User: How does a nanobody grip a surface where charged side chains lie among aromatic and aliphatic ones, on strands flanked by loops? The target is an alpha-D-glucose-1,6-bisphosphate-dependent phosphoglucomutase from Bacillaceae, possibly just one domain of it.

Target: MYEGLLEIFEKYGYYRESLRSLTLKGKDGAEQIANILAAFRKEPPKEIAGVEVVAIEDYLISKRTIVATGEEQTIDLPRSNVLKYHLANGSWFCLRPSGTEPKAKFYFGVRGTSLQESEELVAALENAVMAIVHQIVNV

Starting nanobody: EVQLVESGGGVVQPGGSLRLSCVASRIIDGIDIAAWYRQTPGNQRDWLATIYSDGDTQYADSVKGRFTVSRDNAKNTVYLQMNSLRPEDTALYYCRDAIFDYWGQGTLVTVSS

In silico complex, binder last:
């Protein structure tokens, strides 16, 4: 069961990816979604789940920032309301609003040294990010 | 491992049409934001078009009106319909998943008489 996949994981690491969605009901939902993006932009977290944030990509302004040095690089892609955060352990998360609903999508990627570690890393990352989000929107 | 596979490239005369496909395997939510690029030898990859999971699209000025991006979410497939092709459209065409930053291997389009 999974023997070929396990060989790939042992050679290249154990990738785990996940998606969480948050739909905010009520007349203020779209504003609250915008507030989540604005809060991450204005005061980006310095660490998540105990892991330092090392790079921030803001596709709305086409800028990649290296946190330790403040170095800025241009992102040569069309502008979109997408934020991506890279962590010191190779994990990352990405958030964007949905175009048609008061909903935000959160994508997570981790690479662990085992299937178990990858499951633990993605869960910790999800929980930490969603805790920040819930504080922003008081839900 | 996740793979993006482009297909549909080939040789076509100026003024002709081709439809490229990009199929994703093992992506947890399909391709949320897909983009098409092309590359000629010695140059950087040029962005052409983007399509979002809700159907919104964006196009580079160089291809507006000639190229149309579309998607079939049930098949995890994104398409690039290329019409009124010109010799300068000759390039290797790539599909990209912008969320996970995955790239395909490319499919070659040659426009020549």
């Amino acid at each position: 069961m999974y023997e070929g996949l396990l060989e790939i994981f042992e050679k290249y690491g154990y990738y785990r990816e996940s998606l969480r969605s948050l739909t905010l009901k009520g007349k203020d939902g779209a504003e609250q979604i915008a507030n989540i993006l604005a809060a991450f932009r204005k005061e980006p977290p310095k660490e998540i789940a105990g892991v330092e944030v090392v790079a921030i990509e803001d596709y709305l302004i086409s800028k990649r920032t290296i946190v330790a040095t403040g170095e800025e690089q241009t992102i040569d892609l069309p502008r979109s309301n997408v934020l991506k955060y890279h962590l010191a352990n190779g994990s990352w998360f990405c958030l964007r609003p949905s175009g048609t609903e008061p909903k935000a999508k959160f994508y997570f990627g981790v690479r662990g040294t085992s299937l178990q570690e990858s499951e633990e890393l993605v869960a910790a990352l999800e929980n930490a990010v969603m805790a920040i989000v819930h504080q922003i929107v008081n839900v | 491992e996740v793979q993006l596979v482009e297909s549909g490239g080939g040789v076509v005369q100026p003024g002709g049409s081709l439809r490229l496909s990009c199929v994703a395997s093992r992506i947890i939510d399909g391709i949320d934001i897909a983009a098409w690029y092309r590359q000629t030898p010695g140059n950087q990859r040029d962005w052409l078009a983007t399509i979002y999971s809700d159907g919104d699209t964006q196009y580079a000025d160089s291809v507006k009106g000639r190229f149309t991006v579309s998607r079939d979410n049930a098949k995890n497939t994104v398409y690039l319909q290329m019409n009124s092709l010109r010799p300068e459209d000759t390039a290797l065409y790539y599909c990209r998943d912008a969320i996970f930053d995955y790239w395909g291997q490319g499919t070659l389009v040659t426009v020549s008489s």

Reply: It has to cover greasy patches while giving any charge it buries a partner. All structures and outcomes here are computed, not measured, with each mutation judged by how its predicted complex looks. Numbering runs sequentially along each chain, not by an antibody scheme. Mutations are always in the nanobody, and the residues they touch are the target's.

User: What does D29Q+F100Y do? In CDR1, D29 touches target L19 and forms a salt bridge with K105. In CDR3, F100 rests on E17, W92 and Y107.

Reply: The modelled interface is essentially unchanged in quality, so the start remains the best design so far. The nanobody sits differently, however, with Q29 against target Y15 and Y100 grazing Y15 and W92. That shift obscures what either side chain contributes.

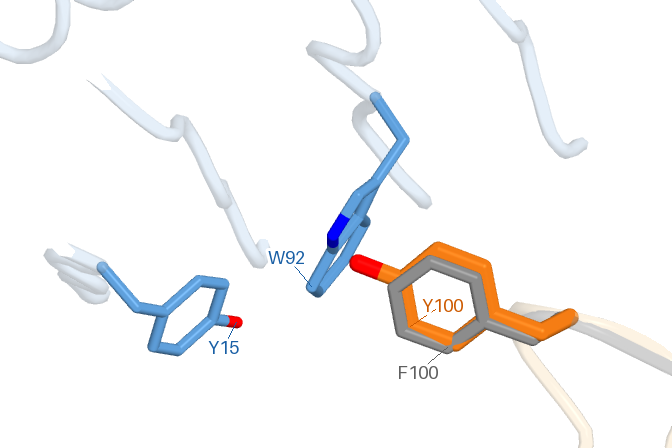
F100Y near target Y15 and W92, with the old binder laid onto the new pose (old side chain gray, new orange, target blue). The close-ups each come from a single predicted structure, whose polar contacts are dashed; the text follows the consensus of the predictions, so the two can differ.

User: And D29N+Q58N? Besides D29's contacts, this involves Q58 in CDR2, which hydrogen-bonds to the backbone of target R79.

Reply: The pair is predicted to diminish binding, and no reliable pose emerges. Asparagine removes the charge at 29 and shortens the reach at 58; either could matter.

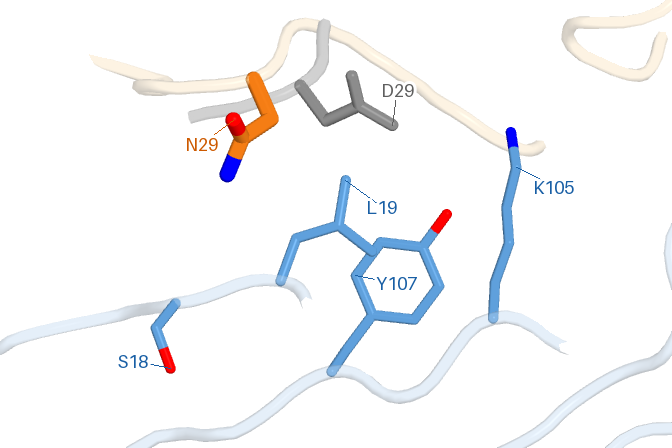
D29N with target S18, L19, K105 and Y107.

User: What about I28Q+D54F+Y102N? I28 lies against target E17, S18 and L19. D54 bonds to the G99 backbone and touches T100, while Y102 hydrogen-bonds to E17.

Reply: The modelled interface deteriorates sharply, leaving the placement uncertain. Phenylalanine cannot make the aspartate's hydrogen bond, and asparagine may fall short of E17, but the three effects cannot be separated.

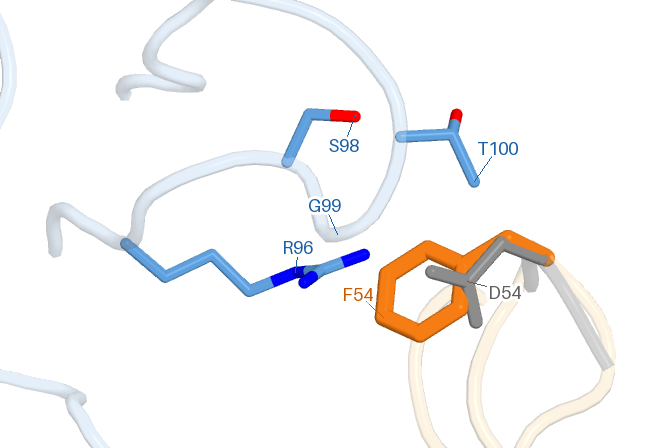
D54F, laid onto the earlier pose, with target R96, S98, G99 and T100.

User: A98 in CDR3 has no steady contact. What happens with A98I?

Reply: The modelled interface improves, making this the best design so far. I98 reaches target Y59 and L77, and its neighbor I99 gains W92, although D32 loses its salt bridge to K105. The larger side chain probably covers hydrophobic surface that alanine leaves open.

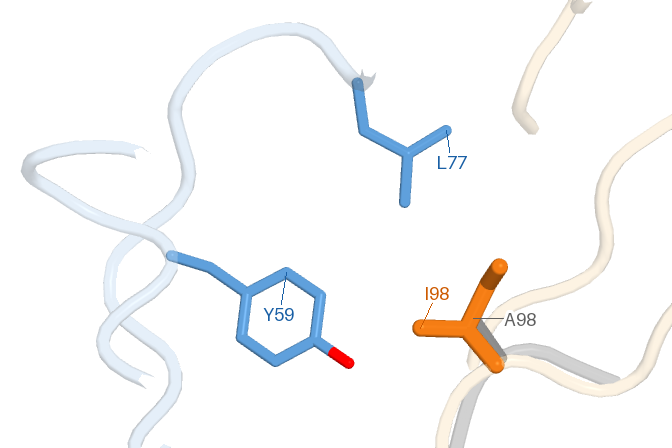
A98I with target Y59 and L77.

User: From there, I98Y+I99W+F100Y? I98 and F100 have the contacts already described. I99 lies on target W92, C94 and Y107, and its backbone bonds to K84.

Reply: Predicted binding falls steeply, and the complex has no dependable arrangement. Enlarging three consecutive residues may overcrowd this part of the site.

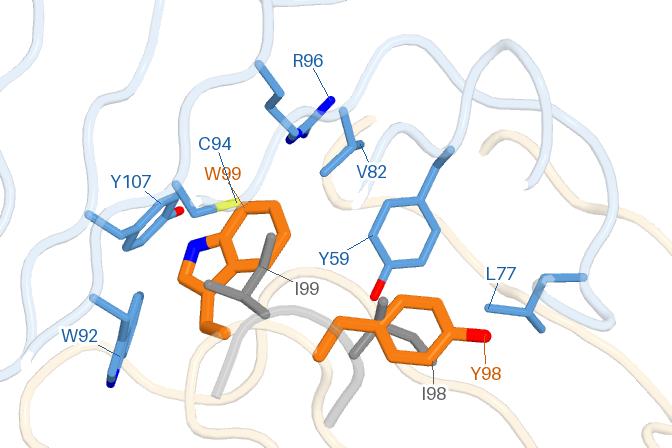
I99W and I98Y, laid onto the earlier pose, with target Y59, L77, V82, W92, C94, R96 and Y107.

User: I33 in CDR1 leans on target R96. How does I33M fare?

Reply: The modelled interface holds level, so the mutation is not kept. Methionine adds target V82 while retaining R96, and Y102 settles against E17, yet these contacts bring no clear benefit.

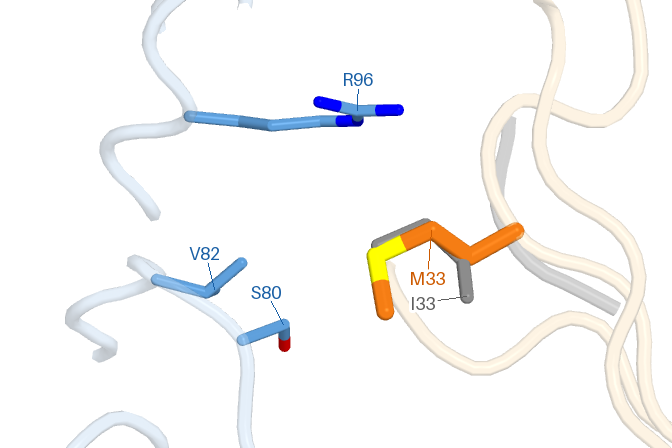
I33M with target S80, V82 and R96.

User: What of I98L+F100Y, where I98 covers target Y59 and L77, and F100 covers E17, W92 and Y107?

Reply: This is predicted to diminish binding. Y100 keeps the same partners and D32 regains K105, but L98 only brushes Y59, L77 and S80. Leucine's different branching may fit less snugly, though the added hydroxyl at 100 could also cost something.

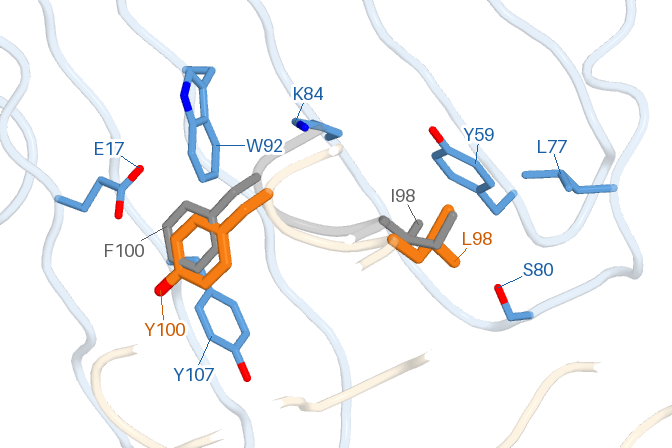
F100Y and I98L with target E17, Y59, L77, S80, K84, W92 and Y107.

User: And D32I+D101Q? D32 sits against target R96 and Y107, with a salt bridge to the first and a hydrogen bond to the second. D101 just skims K84.

Reply: The modelled interface deteriorates badly, with no trustworthy pose. Losing D32's polar bonds is the likelier cause, although both mutations remove negative charge near basic target residues.

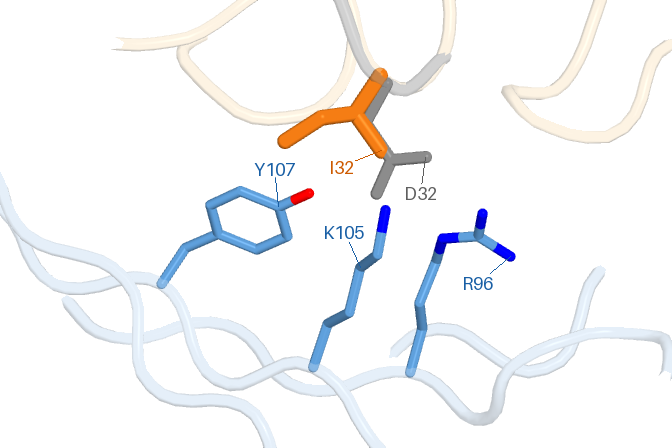
D32I, laid onto the earlier pose, with target R96, K105 and Y107.

User: How about I28G+I33M+D54E? I28 touches target E17, S18 and L19, I33 touches R96, and D54 now only grazes G99.

Reply: Together they are predicted to boost binding, and all three enter the best design so far. E54 forms a salt bridge with target R96 and bonds to the G99 backbone, while M33 spans V82 and R96. G28 makes no steady contact, S53 loses its bond to R96, and I98 leaves Y59. Glutamate's extra reach is a plausible explanation, since I33M alone is neutral, but nothing isolates it.

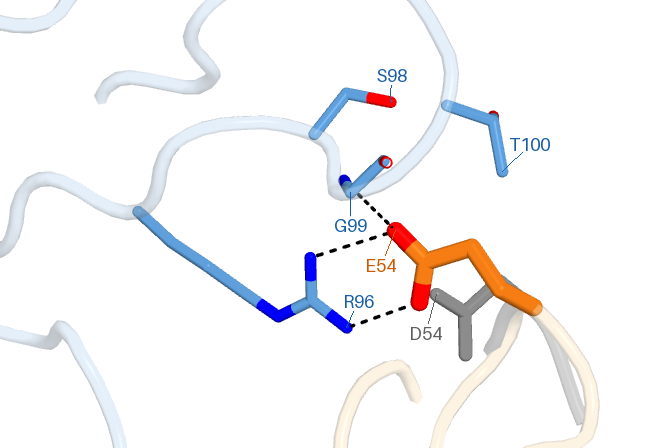
D54E with target R96, S98, G99 and T100.

User: Then M33I+Y52F+E54D? M33 and E54 have those new contacts, and Y52 rests on target S80.

Reply: The modelled interface deteriorates. F52 still meets S80 and S53 recovers its bond to R96, but I33 loses V82, and D54 gives up the salt bridge and scarcely reaches G99. This fits a benefit from the longer side chains, though the missing hydroxyl at 52 may contribute.

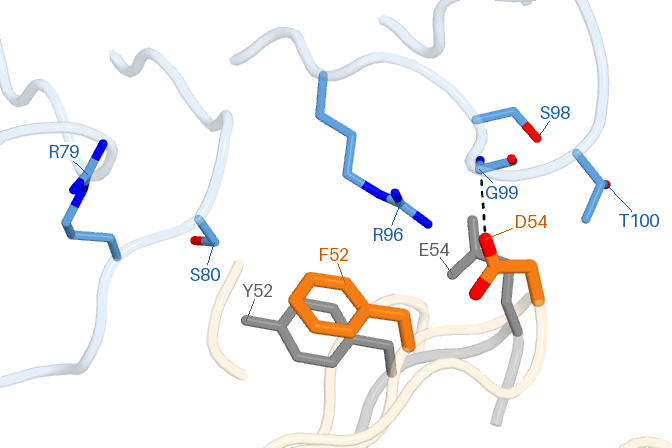
E54D and Y52F with target R79, S80, R96, S98, G99 and T100.

User: What about D29F+Q58I? D29 now only brushes target L19, while Q58 lies on P78 and bonds to the R79 backbone.

Reply: The variant is predicted to diminish binding greatly. F29 finds no steady partner, and I58 keeps P78 but cannot hydrogen-bond. Y37 gains target L77 and S53 bonds to R96, but D32 and M33 stop packing against R96, and Y52 leaves S80. Losing the bond at 58 may loosen the wider fit.

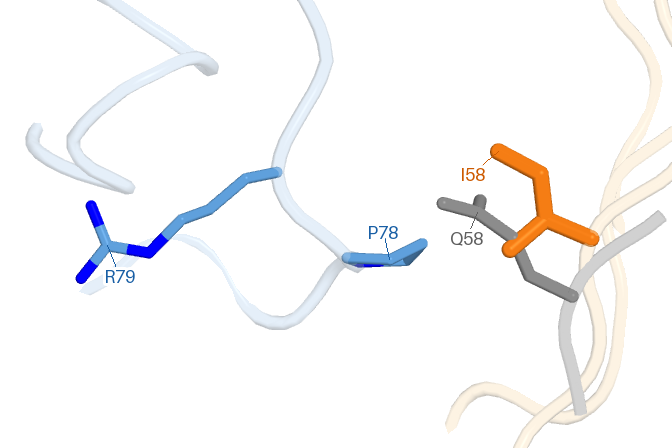
Q58I with target P78 and R79.

User: What does Y52D+S53D do? Y52 touches target S80, and S53 lies at the fringe of R96 and K105.

Reply: The modelled interface improves, giving a new best design so far. Both aspartates form salt bridges with target R96, and D53 also pairs with K105. D32 and E54 give up their bridges to R96, with E54 gaining S98 and T100. An acidic CDR2 appears to complement this basic patch.

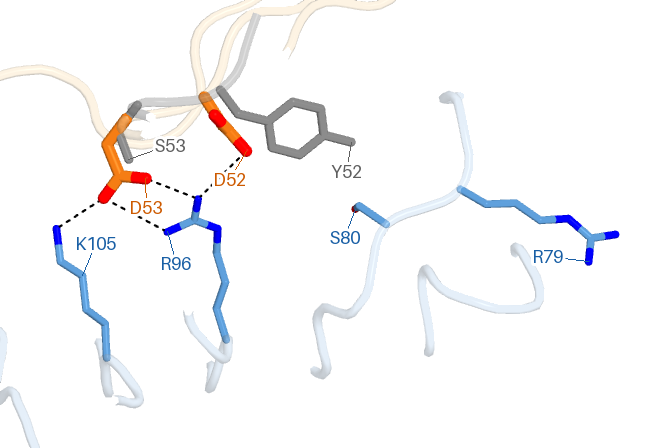
S53D and Y52D with target R79, S80, R96 and K105.

User: And M33G, at the residue lying across target V82 and R96?

Reply: Predicted binding drops heavily, and the pose becomes unreliable. Isoleucine and methionine both work here in earlier designs, so glycine probably leaves a gap or makes the loop too flexible.

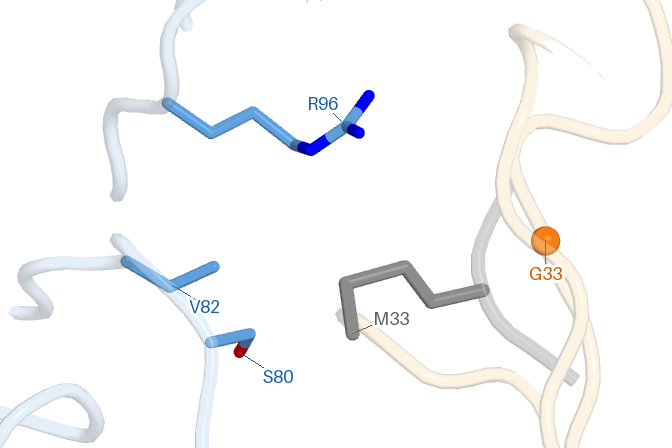
M33G with target S80, V82 and R96.

User: How does F100W+Y102F fare? F100 covers target E17, W92 and Y107, and Y102 both touches and hydrogen-bonds to E17.

Reply: The modelled interface deteriorates markedly. W100 keeps the same partners, but F102, lacking the hydroxyl, hardly meets E17. Elsewhere M33 loses target V82, I99 loses W92, and D52 loses its bridge to R96. The bulkier ring may shift the nanobody, or the lost bond may release it.

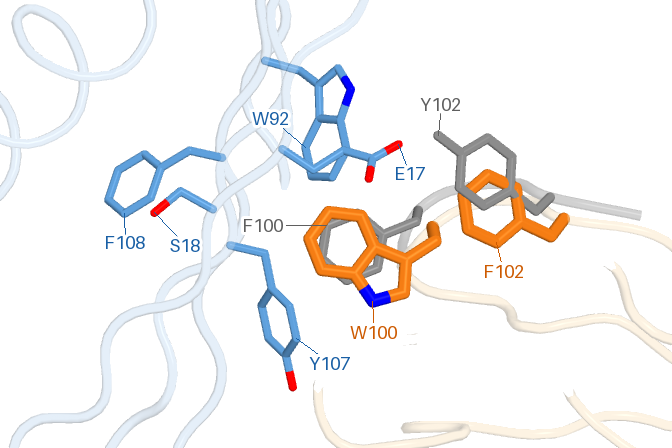
F100W and Y102F with target E17, S18, W92, Y107 and F108.

User: What about D52R+I98Y? D52 pairs with target R96, and I98 touches L77.

Reply: A large loss of binding is predicted. R52 bonds to the target's P97 backbone but puts positive charge beside R96. Y98 contacts Y59 and L77 and bonds to the P78 backbone. D32 and E54 regain R96, while W47 loses L77, E54 its bond to T100, and Q58 its packing on P78. Charge repulsion is a likely cause, and tyrosine's bulk may add to it.

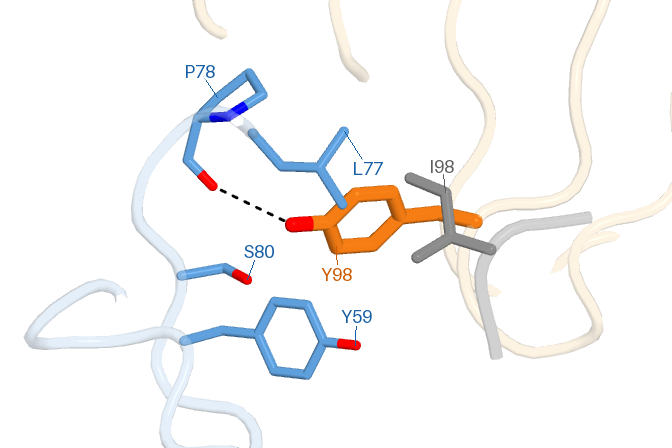
I98Y with target Y59, L77, P78 and S80.

User: And D53I+E54Y+F100Q? D53 bridges target R96 and K105, E54 hydrogen-bonds to S98, T100 and the G99 backbone, and F100 sits on E17, W92 and Y107.

Reply: The modelled interface deteriorates severely, and no convincing pose remains. The variant strips acids from the basic patch and a ring from the aromatic one, either of which might suffice.

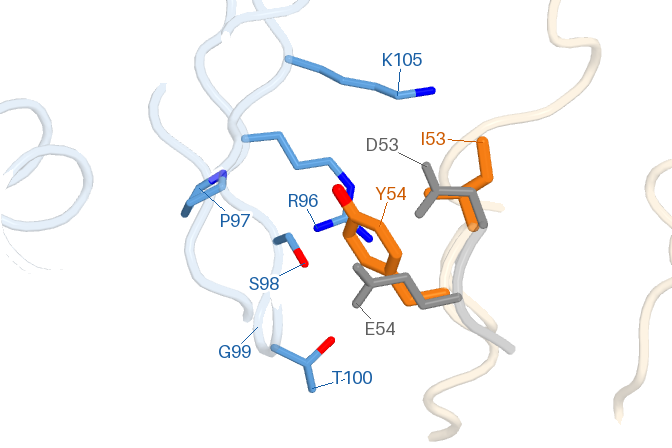
E54Y and D53I, laid onto the earlier pose, with target R96, P97, S98, G99, T100 and K105.

User: What happens with D101N+Y102G? D101 skims target K84, and Y102 holds E17.

Reply: This is predicted to diminish binding. Neither new residue keeps a steady contact. Y102 has more to lose, so its removal probably matters more.

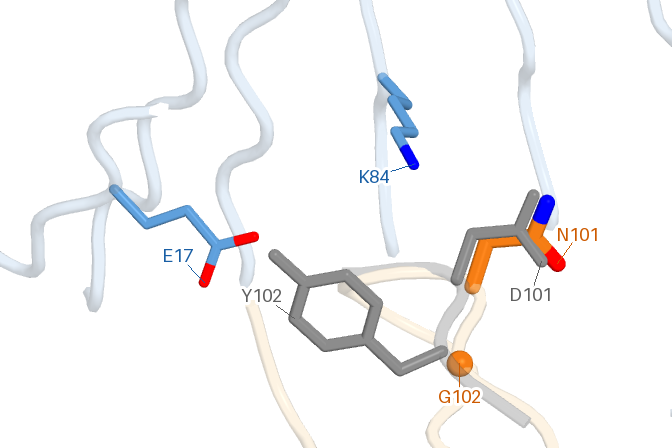
Y102G and D101N with target E17 and K84.

User: And Q58Y, where glutamine touches target P78 and bonds to the R79 backbone?

Reply: The modelled interface deteriorates drastically, with no well-defined pose. Tyrosine probably cannot reproduce that bond in the space available. Along with the asparagine and isoleucine variants, this suggests that both glutamine's length and its amide matter.

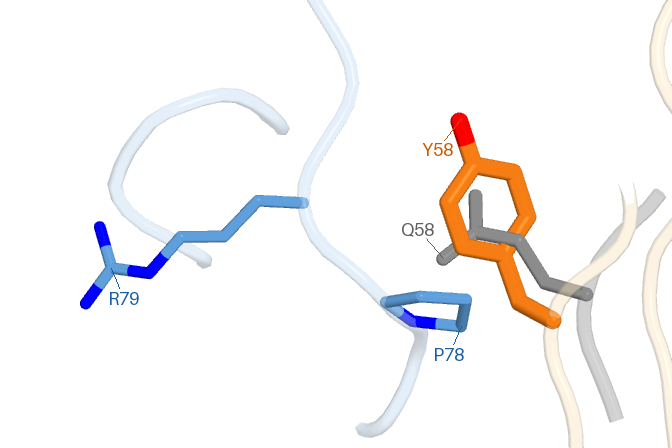
Q58Y with target P78 and R79.

User: Which design is best overall, and what does this target want?

Reply: The best carries I28G+I33M+Y52D+S53D+D54E+A98I. Its modelled interface is far better than the starting one, though the prediction is only moderately confident.

Final nanobody: EVQLVESGGGVVQPGGSLRLSCVASRIGDGIDMAAWYRQTPGNQRDWLATIDDEGDTQYADSVKGRFTVSRDNAKNTVYLQMNSLRPEDTALYYCRDIIFDYWGQGTLVTVSS

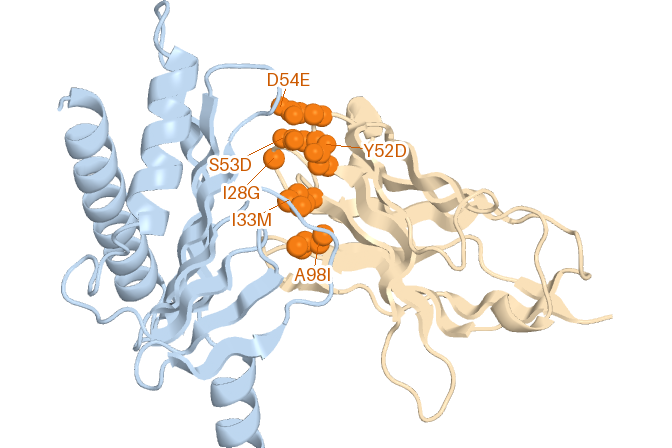
The final complex, with the target pale blue, the binder pale orange and side chains that differ from the start as orange spheres.

The predictions favor acids at nanobody positions 32, 52 and 53, facing target R96 and K105, with glutamate at 54 reaching the S98 to T100 loop. They favor hydrophobic side chains of the right size: M33 over target V82 and R96, I98 and framework W47 against L77, and I99 and F100 on W92 and Y107. At the edges, Q58 and Y102 supply hydrogen bonds to the target's R79 backbone and E17.

They argue against positive charge beside target R96, hydrophobic replacements for the acids, glycine at 33, larger rings at 98 to 100, and replacing Q58 or Y102. The warnings about M33G and Q58Y are the firmest, since the rest come from combined mutations.